A leucine on one strand of our target is the meeting point for every binding loop of the nanobody we start with. The target is a bacterial DUF2185 domain-containing protein. Every structure here, and every gain, loss or tie, is a computed estimate rather than a measurement.

Here is the target: MLNQIQIAGLPKPMDSWPFDQSPDCAVITLRQILDGTAAILEVSHDSDDHGWQFMTPGDPKEEDLVLICFSHLIELDSSLLELAQLEPGWIATRVSPGKPWRCEPNPDEAR

And here is the starting nanobody: QVQLVESGGGLVQAGASLRLSCAASGSLDGFIAVIMGWYRQAPGKQRELVAAIFPGGRYTNYADSVKGRFTISRDRAKNMVYLQMNSLKPEDTAVYYCNFVMMSMTERPYSWGQGTQVTVSS

Structure prediction before any mutation:
């Protein structure tokens, strides 16, 4: 059995991973989030493929978009575990790190 | 392998509206479509960005010349992207192309439609 992720810092065995996509699933984020110059303040969970996107306010550039493994992104910001119950088709926003998430249906999904 | 097909172009008078549609079909082959957008190319000019929707749908980028007149939208369930074009001007005359920017962990390929002509007479 795979309870042996002893040194990687990855989530515990499958029962402890709370998201609907695997820890190895690719998620979308930004270079500035990965390099620590921007905070994750906006999270969307897609209804069609159950994808996840982790963004910051502002006009993103195409070249700043990156893919990363879901578990790796959670290691960067464990507060995202609070969003494990964010429904497909919803978006979560917060004013700054440490502030409460505000969750609502994603207007893009209503179309 | 994604195939994009535009429709909704035509000849209209200045001040009119048109709605362009782009249907995506085929397989993404393990890629994720991260940006969906519209470009246009007038005769003798470079292709230019008109509008794009970024991941999550909260951010849209518009060319300055179309802000306030054009609106991009999408229907994720139908793999459709739309461009509502209001208050059309002769300067908007161009072939309009649908574009998807796709990504994998290692590649960022683009998929393009064949284009639809929009002609705005004065």
């Amino acid at each position: 059995m795979l309870n042996q992720i002893q040194i990687a810092g990855l989530p515990k065995p499958m029962d402890s991973w709370p998201f609907d996509q695997s820890p190895d699933c690719a998620v979308i984020t930004l270079r500035q989030i990965l390099d620590g110059t921007a905070a994750i303040l906006e999270v969307s969970h897609d209804s069609d493929d159950h994808g996840w996107q982790f963004m910051t306010p502002g006009d993103p550039k195409e070249e700043d978009l990156v893919l990363i493994c879901f578990s790796h992104l959670i290691e960067l910001d464990s507060s995202l575990l609070e969003l494990a119950q964010l429904e497909p088709g919803w978006i979560a926003t917060r004013v700054s790190p440490g502030k409460p998430w505000r969750c609502e249906p994603n207007p893009d999904e209503a179309r | 392998q994604v195939q994009l097909v535009e429709s909704g172009g035509g000849l209209v008078q200045a001040g009119a509206s048109l709605r362009l549609s782009c249907a995506a079909s085929g397989s993404l082959d393990g890629f994720i479509a991260v940006i969906m957008g519209w470009y246009r190319q007038a005769p003798g000019k470079q292709r230019e960005l008109v509008a794009a929707i970024f991941p999550g749908g909260r951010y849209t980028n518009y060319a300055d010349s179309v802000k306030g007149r054009f609106t991009i939208s999408r229907d994720r369930a139908k793999n459709m992207v739309y461009l509502q074009m209001n208050s059309l001007k002769p300067e908007d005359t161009a072939v309009y192309y649908c574009n998807f920017v796709m990504m994998s962990m290692t590649e960022r390929p683009y998929s393009w439609g064949q284009g639809t002509q929009v002609t705005v007479s004065s």

Numbering runs sequentially along each chain, without an antibody scheme. That leucine is target L65, which forms a hydrophobic patch with I28 and L67. The rest of the site is rich in acids: target E42 meets the binder's CDR2, target E62 meets CDR3 and CDR1, and target D46, D48, D108 and E109 pair with framework arginines. We compare each candidate with the best design so far, which I call the reference.

We begin with F54S, in CDR2. In terms of predicted binding, it is a large step backward from the reference. The binder's phenylalanine rests against P60 and K61 in a target loop, and with serine the complex cannot be placed reliably. A small hydroxyl presumably cannot replace the broad nonpolar face that a ring offers a proline. We keep F54.

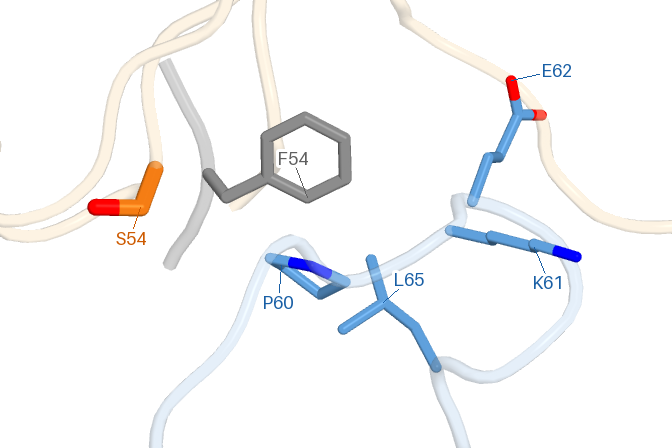
F54S laid onto the earlier design's pose, with the old side chain gray, the new one orange, and target P60, K61, E62 and L65 blue. Here and below, any dashes link polar atoms that lie close in one sampled model; the description keeps to bonds found in a majority of the models.

For Y59R, also in CDR2, the computed call is better. The tyrosine hydrogen-bonds to target E42 and lies along the loop carrying P57, G58 and P60. Arginine keeps the contact with target P60, forms a salt bridge with E42 and hydrogen-bonds to the backbone of T56. Its binder neighbour R58 gives up its own bridge to that glutamate, so the benefit may come from a better-placed positive charge. Y59R enters the reference.

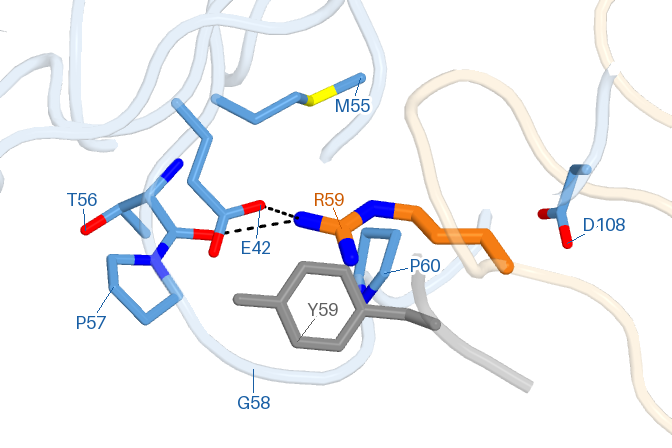
Y59R among target E42, M55, T56, P57, G58, P60 and D108.

With R58K next door, modelled binding holds steady. In the new reference, binder R58 pairs with target E104, touches P107 and uses its backbone to hydrogen-bond to D108. Lysine does all of this and also reaches target I91. The two long, positive side chains seem interchangeable here, and R58 stays.

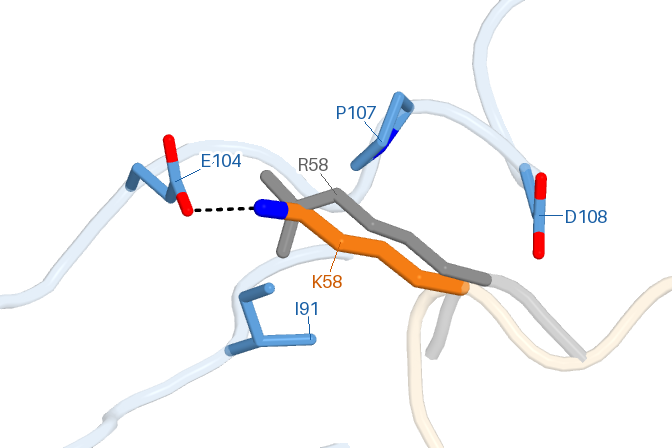
R58K beside target I91, E104, P107 and D108.

Predicted affinity after S104G, in CDR3, stands far below that of the reference. The serine only grazes target L67, yet the glycine candidate has no dependable bound arrangement. So faint a contact does not explain the loss. Perhaps serine helps the loop hold its shape, and we carry it on.

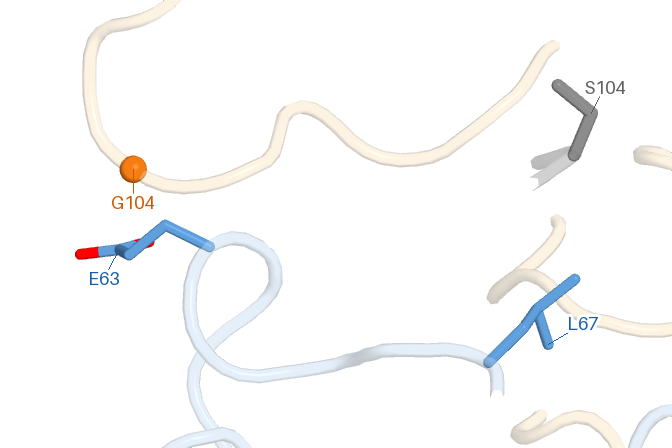
S104G overlaid on the earlier design's pose, near target E63 and L67.

Back in CDR2, G56V is a long step backward in computed binding. The glycine sits just within reach of target S44, Q53 and D108, whereas valine leans on target M55 and P60. New hydrophobic contacts sound attractive, but glycine fits tight spaces and allows backbone angles that a branched residue resists. Either property could matter here, and G56 remains.

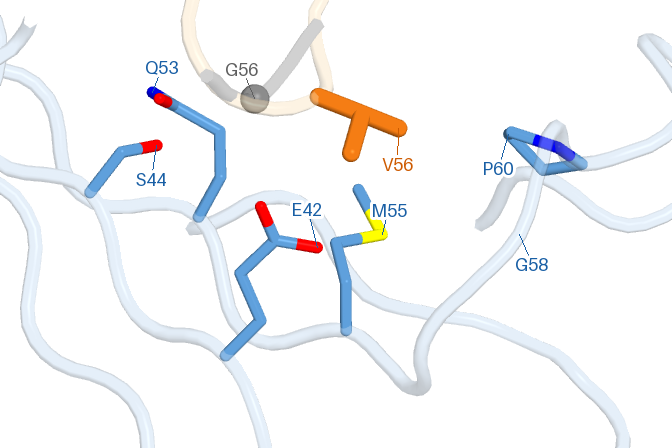
G56V with target E42, S44, Q53, M55, G58 and P60.

On R108K, in CDR3, the prediction is no difference. The binder's arginine hydrogen-bonds to the backbone of target E62 and L65, but lies close to another positive charge, target R31. Lysine keeps the bond to E62 and loses both the L65 bond and the close approach to R31. A lost bond and an eased repulsion may cancel. The reference is unchanged.

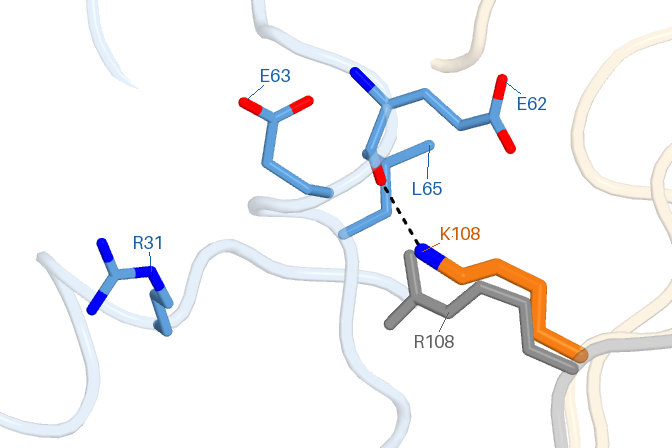
R108K near target R31, E62, E63 and L65.

With P55F, in CDR2, predicted binding weakens sharply. The proline nestles against target I28, M55 and L65, and of these the phenylalanine retains only I28. Binder A77 also loses touch with target D49. The larger hydrophobe thus reaches less of the patch, which suggests that proline's compact shape or its grip on the backbone is what suits this spot. We stay with proline.

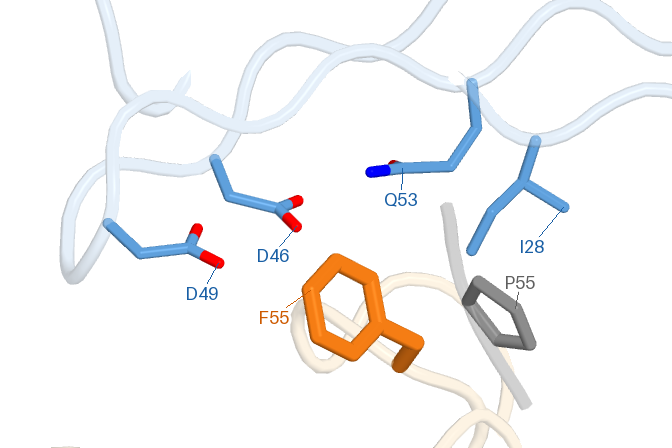
P55F, with the old binder laid onto the new pose, beside target I28, D46, D49 and Q53.

Expected affinity after R58Y stands level with that of the reference. Tyrosine turns the salt bridge with target E104 into a hydrogen bond, preserves the contacts with P107 and D108, and adds I91. Taken with the lysine result, this suggests that binder position 58 tolerates different shapes and does not require a charge. Arginine is retained.

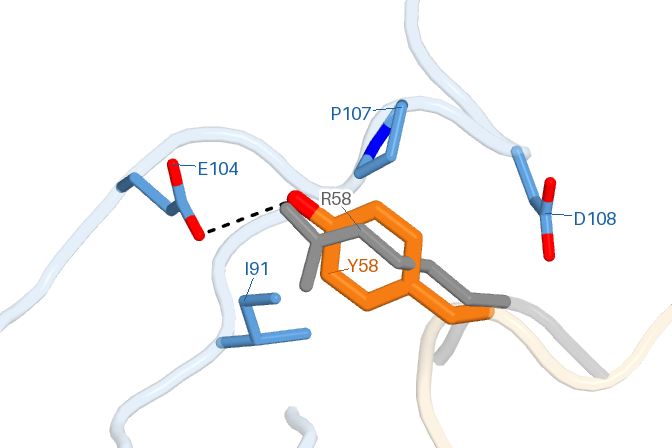
R58Y alongside target I91, E104, P107 and D108.

In terms of modelled binding, G56I is a step backward from the reference. Where glycine scarcely meets the target, isoleucine presses on target E42, V43 and M55, and binder R59 loses its backbone hydrogen bond to target D108. Again a branched side chain appears to disturb CDR2. It costs less than the smaller valine, though, so bulk alone is not the explanation. Glycine stays.

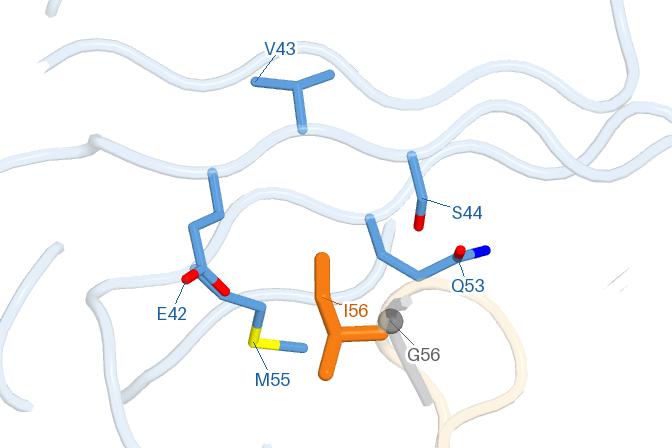
G56I among target E42, V43, S44, Q53 and M55.

For T60S, further along CDR2, the computed verdict is a tie. Threonine rests against target D108, while serine hydrogen-bonds to it through both backbone and side chain. Giving up a methyl group for polar contacts looks like an even trade, possibly because water competes for those bonds. The reference keeps T60.

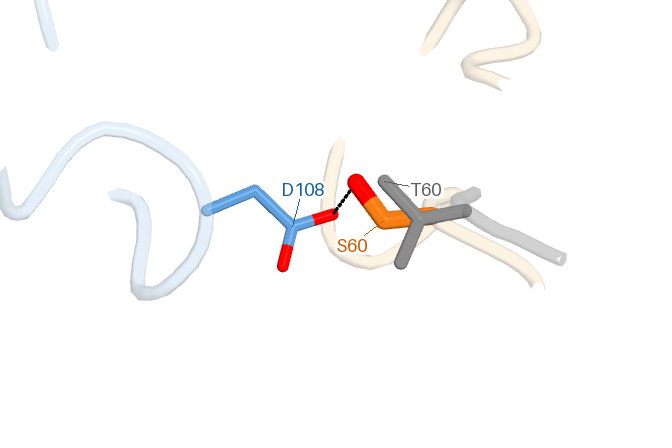
T60S next to target D108.

With Y110K, in CDR3, predicted binding improves. The tyrosine lies against target E62 and hydrogen-bonds to it, and lysine replaces that arrangement with a salt bridge. Elsewhere, binder T60 gains a hydrogen bond to target D108. As at binder position 59, a glutamate seems to prefer a full positive charge to a neutral hydroxyl. Y110K joins Y59R in the reference.

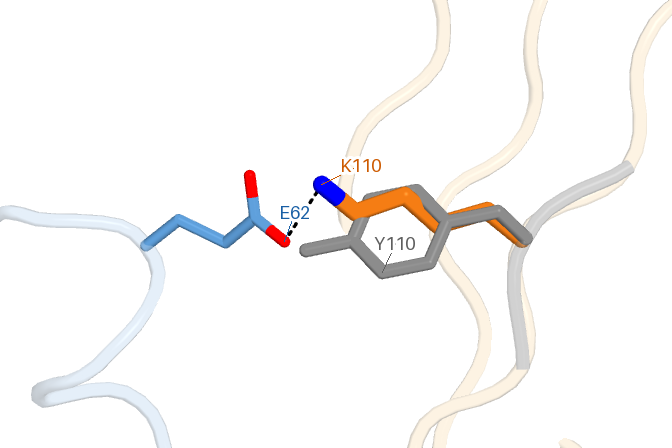
Y110K facing target E62.

Computed affinity after R59Y, which restores the starting residue, stands below that of the reference. The salt bridge to target E42 reverts to a hydrogen bond. Nearby, binder R58 leaves target E104 and P107 for E42, and binder T60 loses its bond to target D108. The comparison now agrees in both directions, with either tyrosine or lysine at binder position 110, which supports the idea that the charge matters. We keep R59.

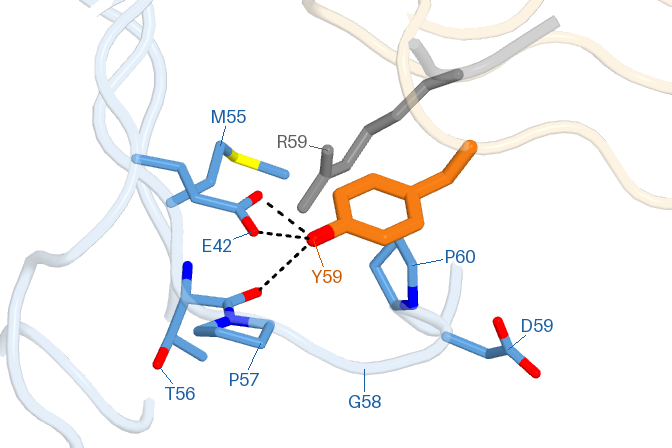
R59Y with target E42 and the stretch from M55 to P60.

In terms of predicted binding, M103I in CDR3 is an improvement over the reference. Methionine spans target L65, V66 and L67, while isoleucine touches just the leucines. The pose also shifts: binder A33 reaches target I28, and binder F54 gains target K61 and E62. In exchange, binder V34, P55 and R58 lose their respective contacts with target I28, M55 and E104. A shorter, stiffer hydrophobe may let the whole nanobody seat better. The reference now carries M103I too.

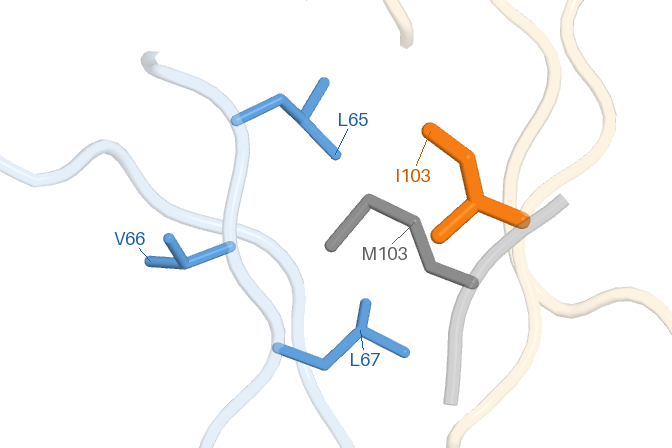
M103I against target L65, V66 and L67.

For K110G, the modelled call is much worse. The salt bridge to target E62 disappears, and glycine makes no lasting contact in its place. The nanobody moves, taking binder A33 off target I28 and binder F54 off target K61 and E62, while binder V34 settles onto the hydrophobic patch. The lysine probably helps anchor the pose, although extra loop flexibility could also contribute. K110 stays.

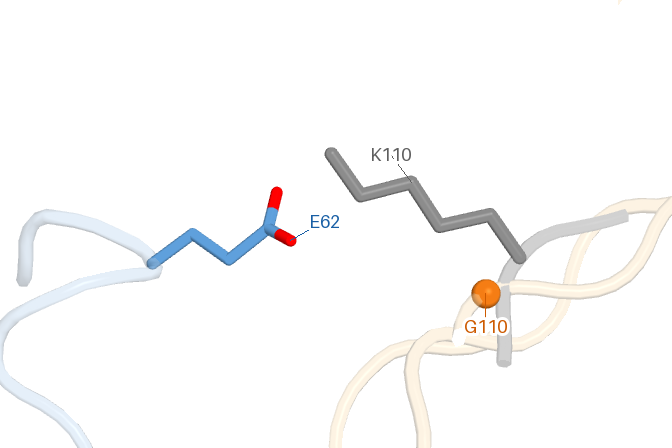
K110G beside target E62.

With A33V, in CDR1, expected binding falls steeply. Alanine's methyl group sits on target I28, but valine finds no stable partner. The pose changes, binder V34 takes up target I28 and L65, and binder F54 parts from target K61, E62 and L65. My reading is that the reference pose leaves little room at this position. We hold on to alanine.

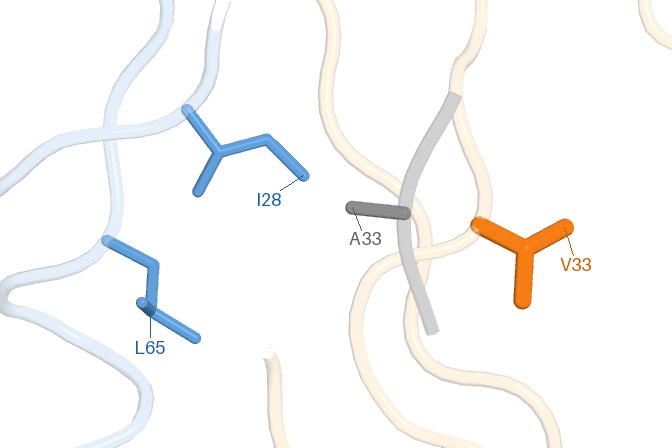
A33V near target I28 and L65.

Predicted affinity after S104V lies far below that of the reference. Serine and valine alike merely brush target L67, so the local contact offers no explanation. The losses appear further away, where binder R59, N61 and R74 no longer lie snugly against target E42, D59 and D108, respectively. Since glycine also fares badly, serine may support a CDR3 shape that neither replacement reproduces. It remains in place.

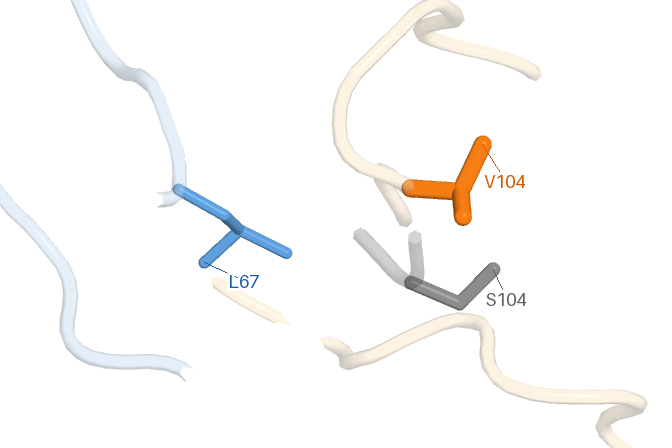
S104V next to target L67.

A33Y is, in computed binding, a large step down from the reference. Tyrosine keeps alanine's contact with target I28, adds L67 and hydrogen-bonds to the backbone of W52. But binder I32 loses target L67, and binder P55 loses target Q53 and L65. Like valine, the larger residue seems to unsettle other parts of the interface, whatever it gains for itself. A33 stays.

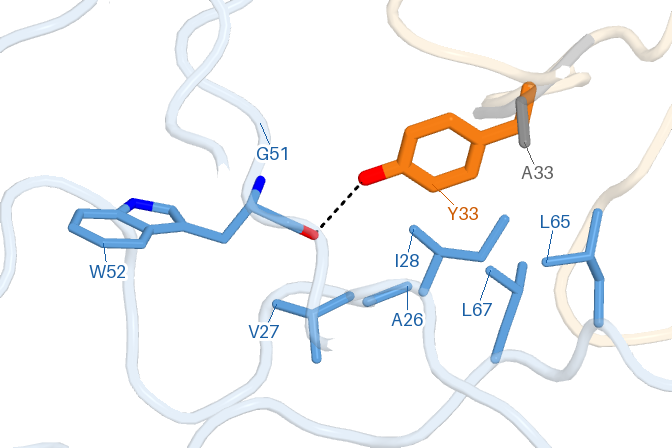
A33Y among target A26, I28, W52, L65 and L67.

The best design overall therefore carries the substitutions Y59R, M103I and Y110K, and it is predicted to bind far better than the starting nanobody, with a confidently modelled interface.

Its sequence is: QVQLVESGGGLVQAGASLRLSCAASGSLDGFIAVIMGWYRQAPGKQRELVAAIFPGGRRTNYADSVKGRFTISRDRAKNMVYLQMNSLKPEDTAVYYCNFVMISMTERPKSWGQGTQVTVSS

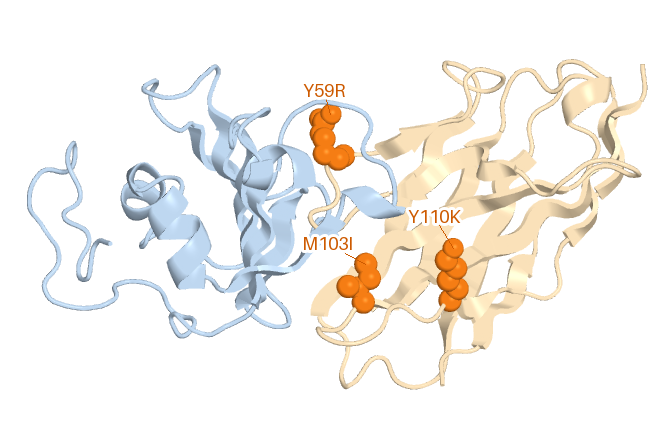
The whole final complex, with the target pale blue, the binder pale orange, and the side chains that differ from the start as orange spheres.

So what does this target want? The predictions favor positive charges facing its glutamates: arginine at binder position 59 for target E42, and lysine at binder position 110 for target E62. The binder's framework residues K67, R74 and R76 pair with target aspartates as well, though no candidate tests them.

On the hydrophobic patch of target I28, L65 and L67, the predictions favor a close fit from compact side chains, namely binder A33, P55 and I103, with the ring of binder F54 covering the stretch from target P60 to L65. There is some freedom elsewhere in the binder, where lysine or tyrosine at 58, serine at 60 and lysine at 108 leave predicted binding about the same.

What the predictions disfavor in the binder is enlarging A33, P55 or G56, stripping down F54 or K110, and exchanging S104 for glycine or valine. They favor leaving those small loop residues as they are, even where a bigger side chain would touch more of the target.